Designing an antibody Fv against a Plesiomonas cytoplasmic protein

The binder covers a patch of β-strands on a cytoplasmic protein from Plesiomonas, along with a neighbouring loop and a proline from a helix. Charged, polar and hydrophobic side chains mingle on this surface. In the starting antibody Fv, the heavy chain lies mainly over the strands, while the light chain reaches the loop.

Target: MKLNETHVYACSPEQLLPYFTAPERVVAKYQGLKADKVRVMDHEVDGDSVTIATSRDMKNNAPAMLRSVLGDSNRLQQYEQWQLQENYYQCRIKVELVGIPVSIEGTLLITPTAEGCQNQIALDISCGIPFIGGKVTDYIVRDCRALMQSEYRYLQQQISADITTA

Starting Fv: VH: QVQLVQSGAEVKKPGASVKVSCKASGYTFIYYDINWVRQAPRQGLEWMGMIEPEDGETRYAQKFKDRVTMTRDTSTSTVYMELSSLRSEDTAVYYCARESRMPWWKPADYWGQGTLVTVSS VL: DIVMTQTPLSLSVTPGQPASISCRSSESLQDANGRNFLYWYLHKPGQPPQLLIYLASKRASGVPDRFSGSGSGTDFTLKISRVEAEDVGVYYCMQNLEGTYTFGGGTKVEIK

Backbone model:
Amino acid sequence: MKLNETHVYACSPEQLLPYFTAPERVVAKYQGLKADKVRVMDHEVDGDSVTIATSRDMKNNAPAMLRSVLGDSNRLQQYEQWQLQENYYQCRIKVELVGIPVSIEGTLLITPTAEGCQNQIALDISCGIPFIGGKVTDYIVRDCRALMQSEYRYLQQQISADITTA
Amino acid sequence: QVQLVQSGAEVKKPGASVKVSCKASGYTFIYYDINWVRQAPRQGLEWMGMIEPEDGETRYAQKFKDRVTMTRDTSTSTVYMELSSLRSEDTAVYYCARESRMPWWKPADYWGQGTLVTVSS
Amino acid sequence: DIVMTQTPLSLSVTPGQPASISCRSSESLQDANGRNFLYWYLHKPGQPPQLLIYLASKRASGVPDRFSGSGSGTDFTLKISRVEAEDVGVYYCMQNLEGTYTFGGGTKVEIK
Repeated sequence: MKLNETHVYACSPEQLLPYFTAPERVVAKYQGLKADKVRVMDHEVDGDSVTIATSRDMKNNAPAMLRSVLGDSNRLQQYEQWQLQENYYQCRIKVELVGIPVSIEGTLLITPTAEGCQNQIALDISCGIPFIGGKVTDYIVRDCRALMQSEYRYLQQQISADITTA
Repeated sequence: QVQLVQSGAEVKKPGASVKVSCKASGYTFIYYDINWVRQAPRQGLEWMGMIEPEDGETRYAQKFKDRVTMTRDTSTSTVYMELSSLRSEDTAVYYCARESRMPWWKPADYWGQGTLVTVSS
Repeated sequence: DIVMTQTPLSLSVTPGQPASISCRSSESLQDANGRNFLYWYLHKPGQPPQLLIYLASKRASGVPDRFSGSGSGTDFTLKISRVEAEDVGVYYCMQNLEGTYTFGGGTKVEIK
């Protein structure tokens, strides 16, 4: 199941990027979004390539019929491979729920705009659980969209505060 | 360039202790775990345990649990493995190895050069 | 405790010929996401161990494509399509499904 969003920011691509690739910024972001046990699992910089991987615990709002599969909270493990070009940034992203056969894979593309920059997000969400996998996928898509919107608002606020105080 | 540099070879008597160091460079020390693996003469690789440098938490193989202590110093990016009550069968090459904390990534991807510990009377 | 069994114990191979090494675990190494937590290492004389294959089938960076891994669950295979002189050493499978390492007994590969 596909999920596409475009997030717009009043900053340059270079000002936005650290919120995705700088470990301290990423940890602070997820803590600000009320995640528990936020940990950096991998961070490598090699020329124009940045790898960052994190783990966090998030409570879910799953319907009662899905709780036997999803439980009360989920551990998310997220892997991002960034390629840094002169004026735009590409990312391949993979997110998994520990112990649950849900796959979230896709791309992020940060490009400049006349007013600042944008992040184009394209995700593909699937579940390998027989019979109920479609219902789990539907829930995960709605939950993912809500979390992406919360992150977007958080980043807009943080970027605005950083620029104002600089 | 990720690098793990271990302390030099040691000769010990039975009943003594040995402390091997492993200094990390080329990456952020607290974002990766360090495993210790040894190889005795004409034997295979044997896992001894691991340390998480971020919080100092450790996990030891049951065989070594009562004799091994792993520590770290984040200010020098160095981990230590101490093995006490040495016996002749502890004669081995001791390796430190870095591990990504992400389960679907590469474990033990960079290794130290090894430290020969010889236990003889 | 998971037991890892490698076969054969040794191989003597003519240069340019294929080699195949088997690894069997006492328990499934597959997690809920379908990954097999099985790894292959080469220990060459005078060098530290080198990661060749991770997650049963993925080649580590810089590993030639003549090395391939396959298998799932409890049965795994490392294949070398054409053995070269630099491939001499002892090969180990390893599992870390629950965060502790268990190595196989090793397979020594030699050139005839």

All structures and outcomes are computed rather than measured, with each change in binding reflecting how a structure prediction model rates the interface.

Binder residues carry H: for the heavy chain or L: for the light chain, and target residues have no prefix. Numbering is sequential along each chain. Each mutant is made from, and compared with, the parent, meaning the best design so far.

1. What happens when the starting design receives H:Y31→R + H:R101→S? Prediction: a loss of binding. In the parent, H:Y31 in CDR-H1 rests against P23, V40 and H43. H:R101 in CDR-H3 lies against M41 and hydrogen-bonds to the backbones of V40 and M41. The mutant cannot be placed reliably on the target, and neither replacement can be blamed separately.

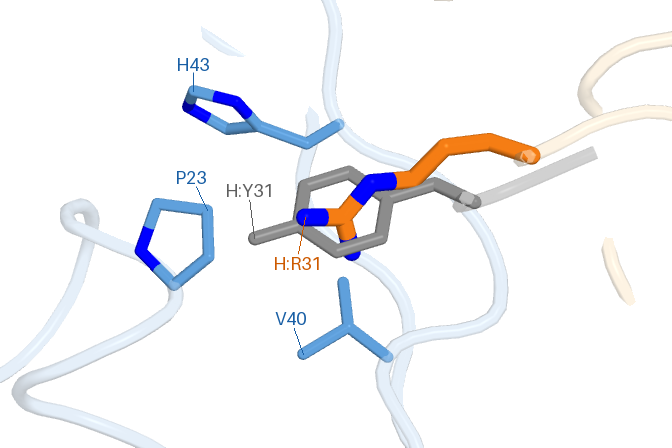
H:Y31→R beside P23, V40 and H43, with the old side chain gray, the new one orange and target residues blue. The close-ups each come from a single predicted structure, whose polar contacts are dashed; the text goes by what most predictions agree on, which may be fewer bonds.

2. H:R101 sits near R39, another positive charge, so how does H:R101→Y fare? Prediction: the mutant underperforms in silico. Tyrosine removes the like-charge pairing, but no dependable binding arrangement emerges. Arginine's flexible fit along V40 and M41 may be worth more than any repulsion costs.

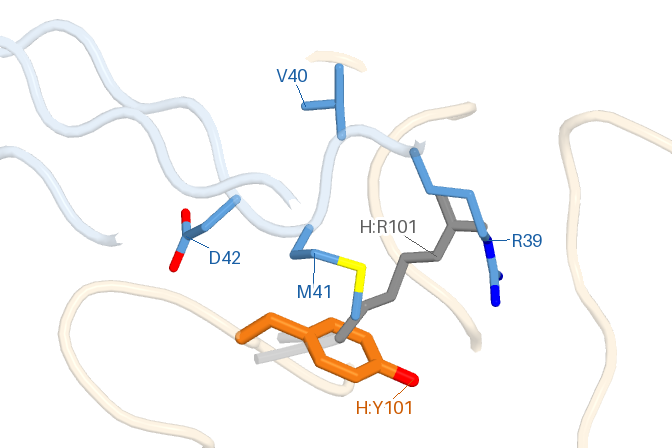
H:R101→Y, overlaid on the parent's pose, with R39, V40, M41 and D42.

3. What does removing a hydroxyl with H:Y31→F do? Prediction: it diminishes binding. Phenylalanine keeps the ring that meets P23, V40 and H43, yet the mutant's placement is uncertain. The hydroxyl has no identified hydrogen-bond partner on the target, so the contacts leave this result unexplained.

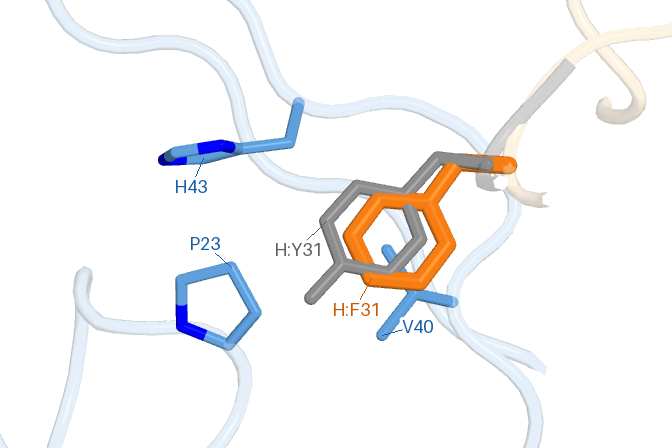
H:Y31→F with P23, V40 and H43.

4. How does CDR-H3 respond to H:P103→S? Prediction: the replacement is damaging. The parent's proline leans on Q77, whereas the mutant has no trustworthy modelled complex. Proline restricts backbone motion, so serine may loosen the loop that presents H:M102 and H:W104 to the strands.

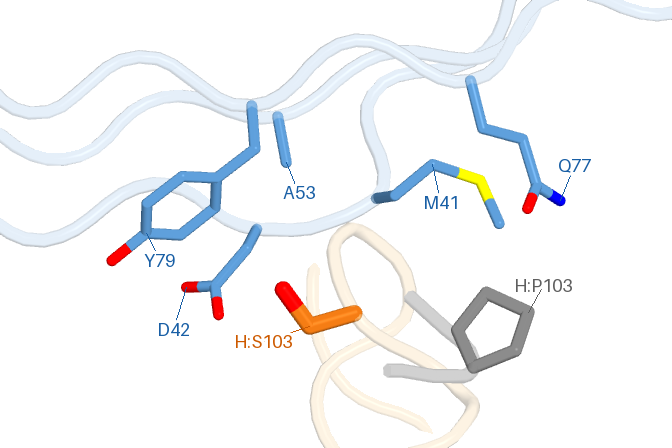
H:P103→S, overlaid on the parent's pose, with M41, D42, A53, Q77 and Y79.

5. What about a small polar side chain in CDR-H1, with H:Y31→N? Prediction: this is expected to be a weaker binder. Asparagine probably cannot cover P23, V40 and H43 as tyrosine does, although the modelled complex is too uncertain to show its contacts. The starting design remains the parent.

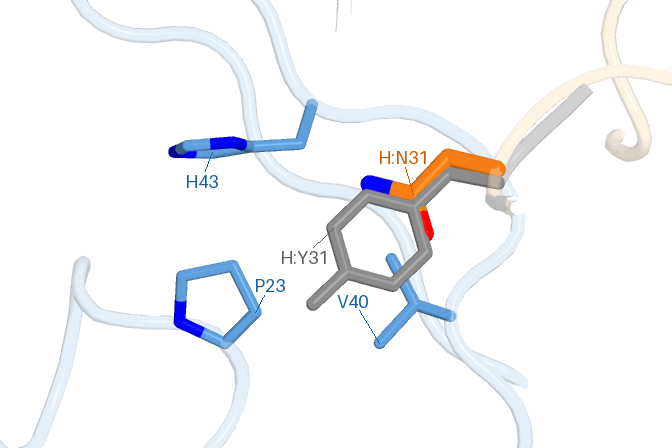
H:Y31→N, overlaid on the parent's pose, beside P23, V40 and H43.

6. What follows from adding a hydroxyl near the end of CDR-H3, with H:A108→S? Prediction: a large gain, and this mutant becomes the parent. Neither alanine nor serine makes lasting contact with the target. Elsewhere, H:W105 switches its hydrogen bond from D42 to Y79, H:P103 leaves Q77, and H:D109 no longer sits near the similarly negative E44. Serine may therefore act indirectly, resettling the loop and easing repulsion.

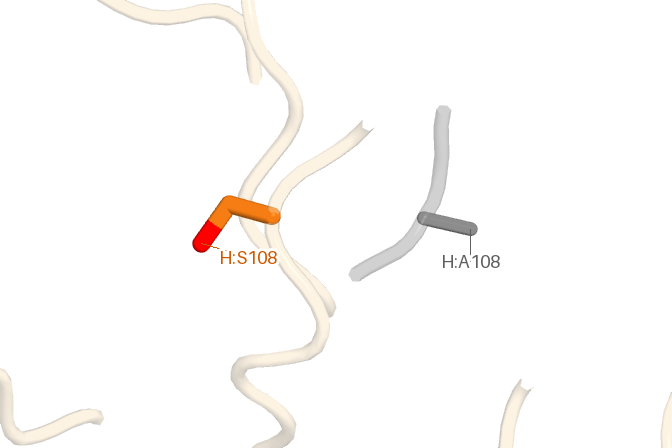
H:A108→S, with the earlier binder overlaid on the new pose and no target residue near enough to draw.

7. Suppose a large aromatic gives way to a small branched side chain, as in H:W105→V? Prediction: the replacement boosts binding and is carried forward. Tryptophan both touches and hydrogen-bonds to Y79, while valine keeps only the packing. That bond appears dispensable, and a compact side chain may fit more easily, though no added contact accounts for the gain.

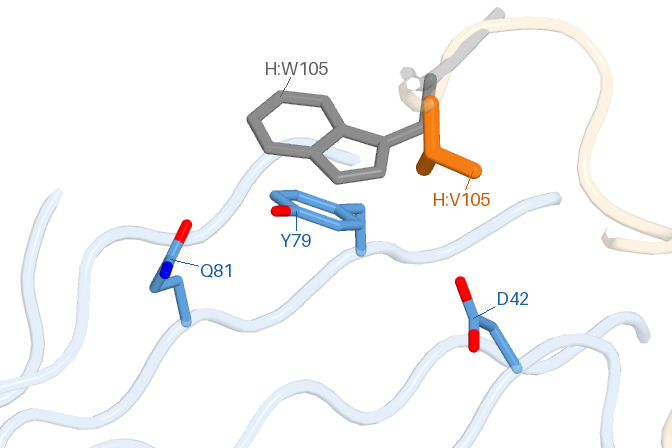
H:W105→V with D42, Y79 and Q81.

8. What comes of changing both chains with H:K106→R + L:N33→H? Prediction: the mutant outperforms the parent in silico and takes its place. Position H:106 has no stable target contact with either side chain. In CDR-L1, the parent's asparagine only grazes the target, but histidine settles against E96 and P101 and hydrogen-bonds to the backbones of L97, I100 and V102. Its ring can both donate and accept hydrogen bonds, which suits exposed backbone. This is a plausible explanation, but neither replacement is tested alone.

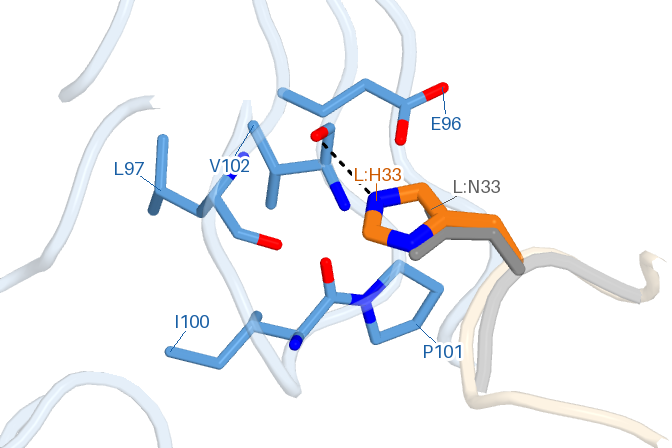
L:N33→H with E96, L97, I100, P101 and V102.

9. Staying in CDR-L1, what should we expect from L:A32→V + L:R35→H? Prediction: the pair is advantageous, and both replacements are kept. Alanine touches only G99, whereas valine also reaches I100 and P101. Arginine forms a salt bridge with E96 but lies near the positive K94, while histidine rests against E96 and hydrogen-bonds to it. In addition, H:P103 returns to Q77 and H:W104 gains a hydrogen bond to E96, although the acidic L:D31 now lies near that glutamate. Closer packing and less repulsion from K94 may both contribute.

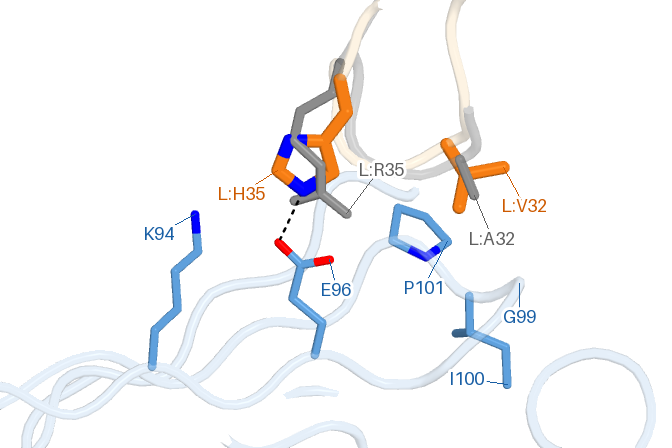
L:A32→V + L:R35→H with K94, E96, G99, I100 and P101.

10. What if two aromatics are exchanged together, in H:Y31→L + H:W104→N? Prediction: a large loss. H:Y31 now touches P23 and V40, and leucine retains only V40. H:W104 spreads across Q77, Y79, K94 and E96, hydrogen-bonding to Q77 and E96, whereas asparagine merely brushes Q77 and E96. H:M102 also loses Q78, and H:P103 loses Q77. Reduced coverage is the likely cause, with each replacement's share unknown.

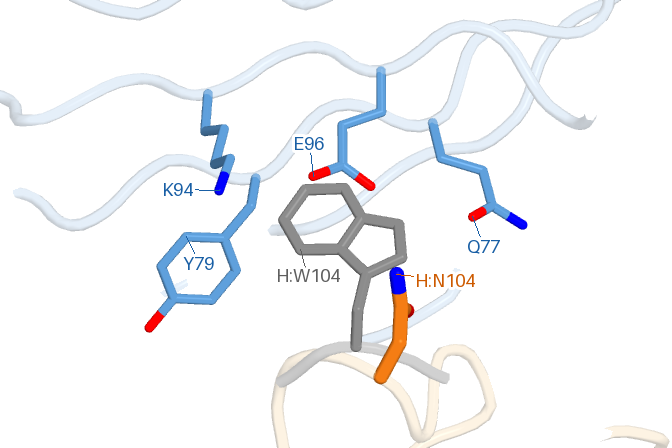
H:W104→N with Q77, Y79, K94 and E96.

11. How does the light chain take L:H33→Y + L:H35→K? Prediction: this is expected to be a much weaker binder. The parent's histidines engage E96 and the nearby loop, but the mutant cannot be positioned with any certainty. Tyrosine may be too bulky to reproduce the backbone hydrogen bonds, and lysine may bring positive charge back beside K94. Either or both could be responsible.

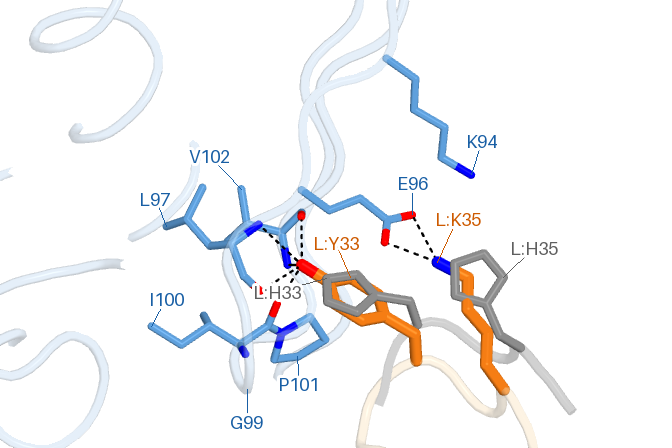
L:H33→Y + L:H35→K with K94, E96, L97, G99, I100, P101 and V102.

12. What does H:W104→S do as a single replacement? Prediction: it diminishes binding. Tryptophan's broad contact with Q77, Y79, K94 and E96 shrinks to a faint touch on E96. L:D31 is no longer close to E96, but any electrostatic relief seems insufficient to repay the missing packing and hydrogen bonds.

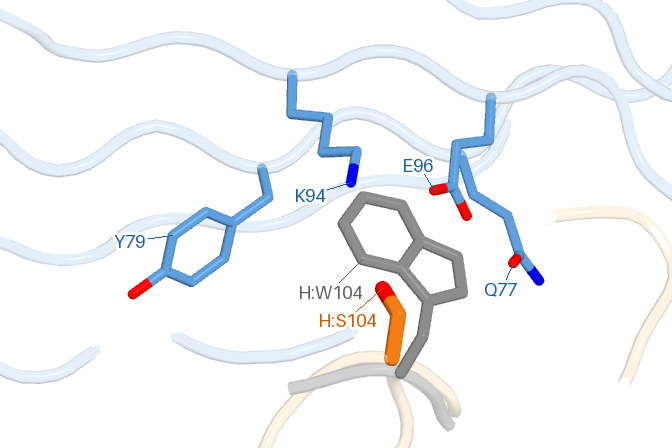
H:W104→S with Q77, Y79, K94 and E96.

13. And if a side chain is removed altogether, with H:M102→G? Prediction: the replacement is damaging. Methionine nestles among M41, A53, Q77 and Q78, while glycine scarcely reaches M41 and Q77. The neighbours change too: H:S100 loses its hydrogen bond to D42, and H:R101 loses those to the V40 and M41 backbones, although H:V105 gains contact with D42. Methionine seems both to fill space and to hold the loop against the strand.

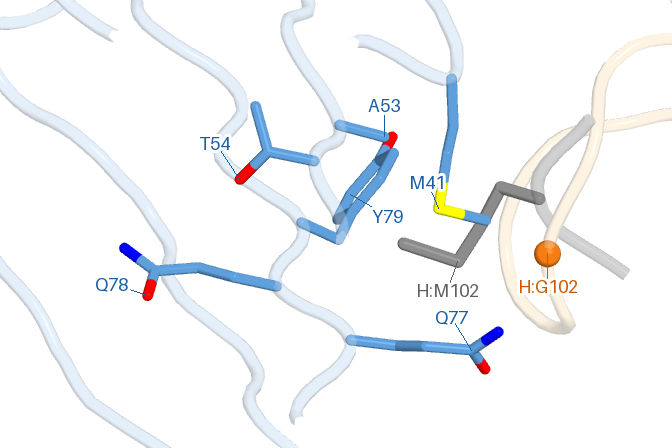
H:M102→G with M41, A53, T54, Q77, Q78 and Y79.

14. How does one aromatic compare with another in H:W104→F? Prediction: the mutant underperforms in silico. Phenylalanine still covers Q77, Y79, K94 and E96, but the hydrogen bonds to Q77 and E96 disappear, and H:M102 loses Q78. This suggests that tryptophan's ring NH, or its greater size, supplies something a plain phenyl ring cannot.

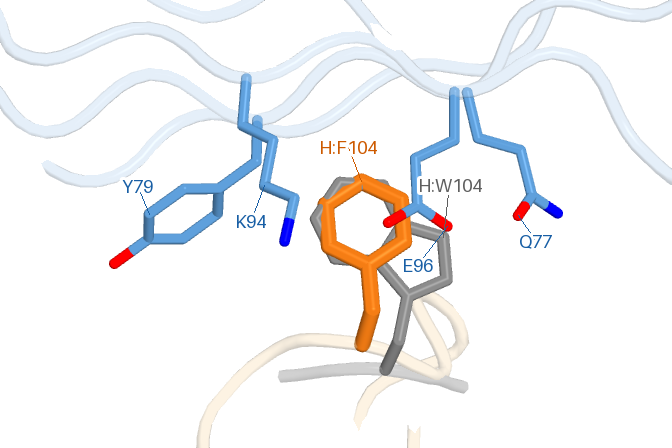
H:W104→F with Q77, Y79, K94 and E96.

15. What results from H:Y31→M + H:Y32→K in CDR-H1? Prediction: a loss, so the parent stays. Methionine keeps the contacts with P23 and V40 and adds H43. H:Y32 lies against D42 and hydrogen-bonds to it and to the H43 backbone. Lysine instead touches D42 and E44 and forms salt bridges with them, while H:M102 loses Q78. The new contacts look attractive and do not readily explain the outcome. Perhaps salt bridges from a flexible side chain compensate poorly for the tyrosines' rings and hydrogen bonding.

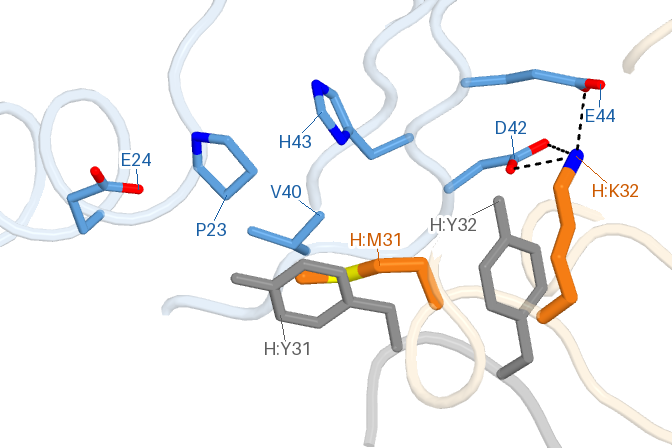
H:Y31→M + H:Y32→K with P23, E24, V40, D42, H43 and E44.

The best design overall is mutant 9, which carries H:W105→V + H:K106→R + H:A108→S + L:A32→V + L:N33→H + L:R35→H. It is expected to be a much stronger binder than the starting Fv, and its interface is modelled with confidence.

Final Fv: VH: QVQLVQSGAEVKKPGASVKVSCKASGYTFIYYDINWVRQAPRQGLEWMGMIEPEDGETRYAQKFKDRVTMTRDTSTSTVYMELSSLRSEDTAVYYCARESRMPWVRPSDYWGQGTLVTVSS VL: DIVMTQTPLSLSVTPGQPASISCRSSESLQDVHGHNFLYWYLHKPGQPPQLLIYLASKRASGVPDRFSGSGSGTDFTLKISRVEAEDVGVYYCMQNLEGTYTFGGGTKVEIK

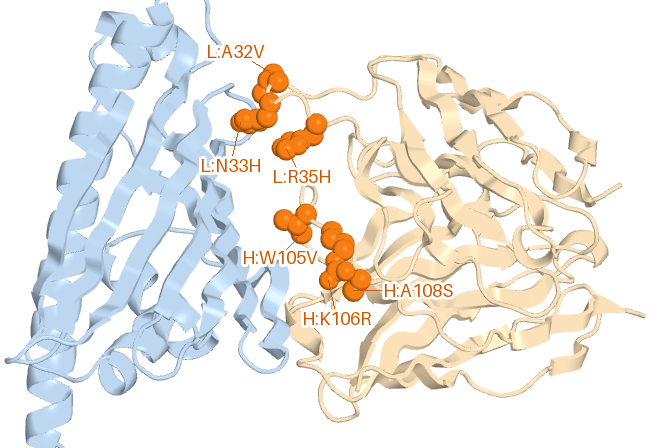
The whole final complex, with the target pale blue, the binder pale orange and side chains that differ from the start as orange spheres.

What, then, does this target want from a binder? On the strands, the predictions favor a CDR-H3 that combines packing with hydrogen bonds. H:S100 and H:R101 follow the stretch from V40 to D42, the long hydrophobic H:M102 lies among M41, A53, Q77 and Q78, and H:P103 probably steadies the loop. H:104 does best with tryptophan, a broad aromatic that can donate a hydrogen bond. Compact valine is preferred at H:105 beside Y79, as is serine at H:108, despite its lack of steady target contact.

Around this core, the predictions favor keeping tyrosine at H:31 against P23 and V40. H:Y32 engages D42, and H:E52 and H:E54 pair with R39, though none of these is tested alone. For E96 and the adjoining loop, the favored combination is valine at L:32 with histidines at L:33 and L:35, a preference drawn from paired replacements.

The predictions argue against shrinking H:M102 or H:W104, and against the replacements tried at H:Y31, H:R101 and H:P103. They also suggest caution in matching charges: the mutant with new salt bridges to D42 and E44 underperforms, as do designs with arginine or lysine at L:35 compared with the final combination.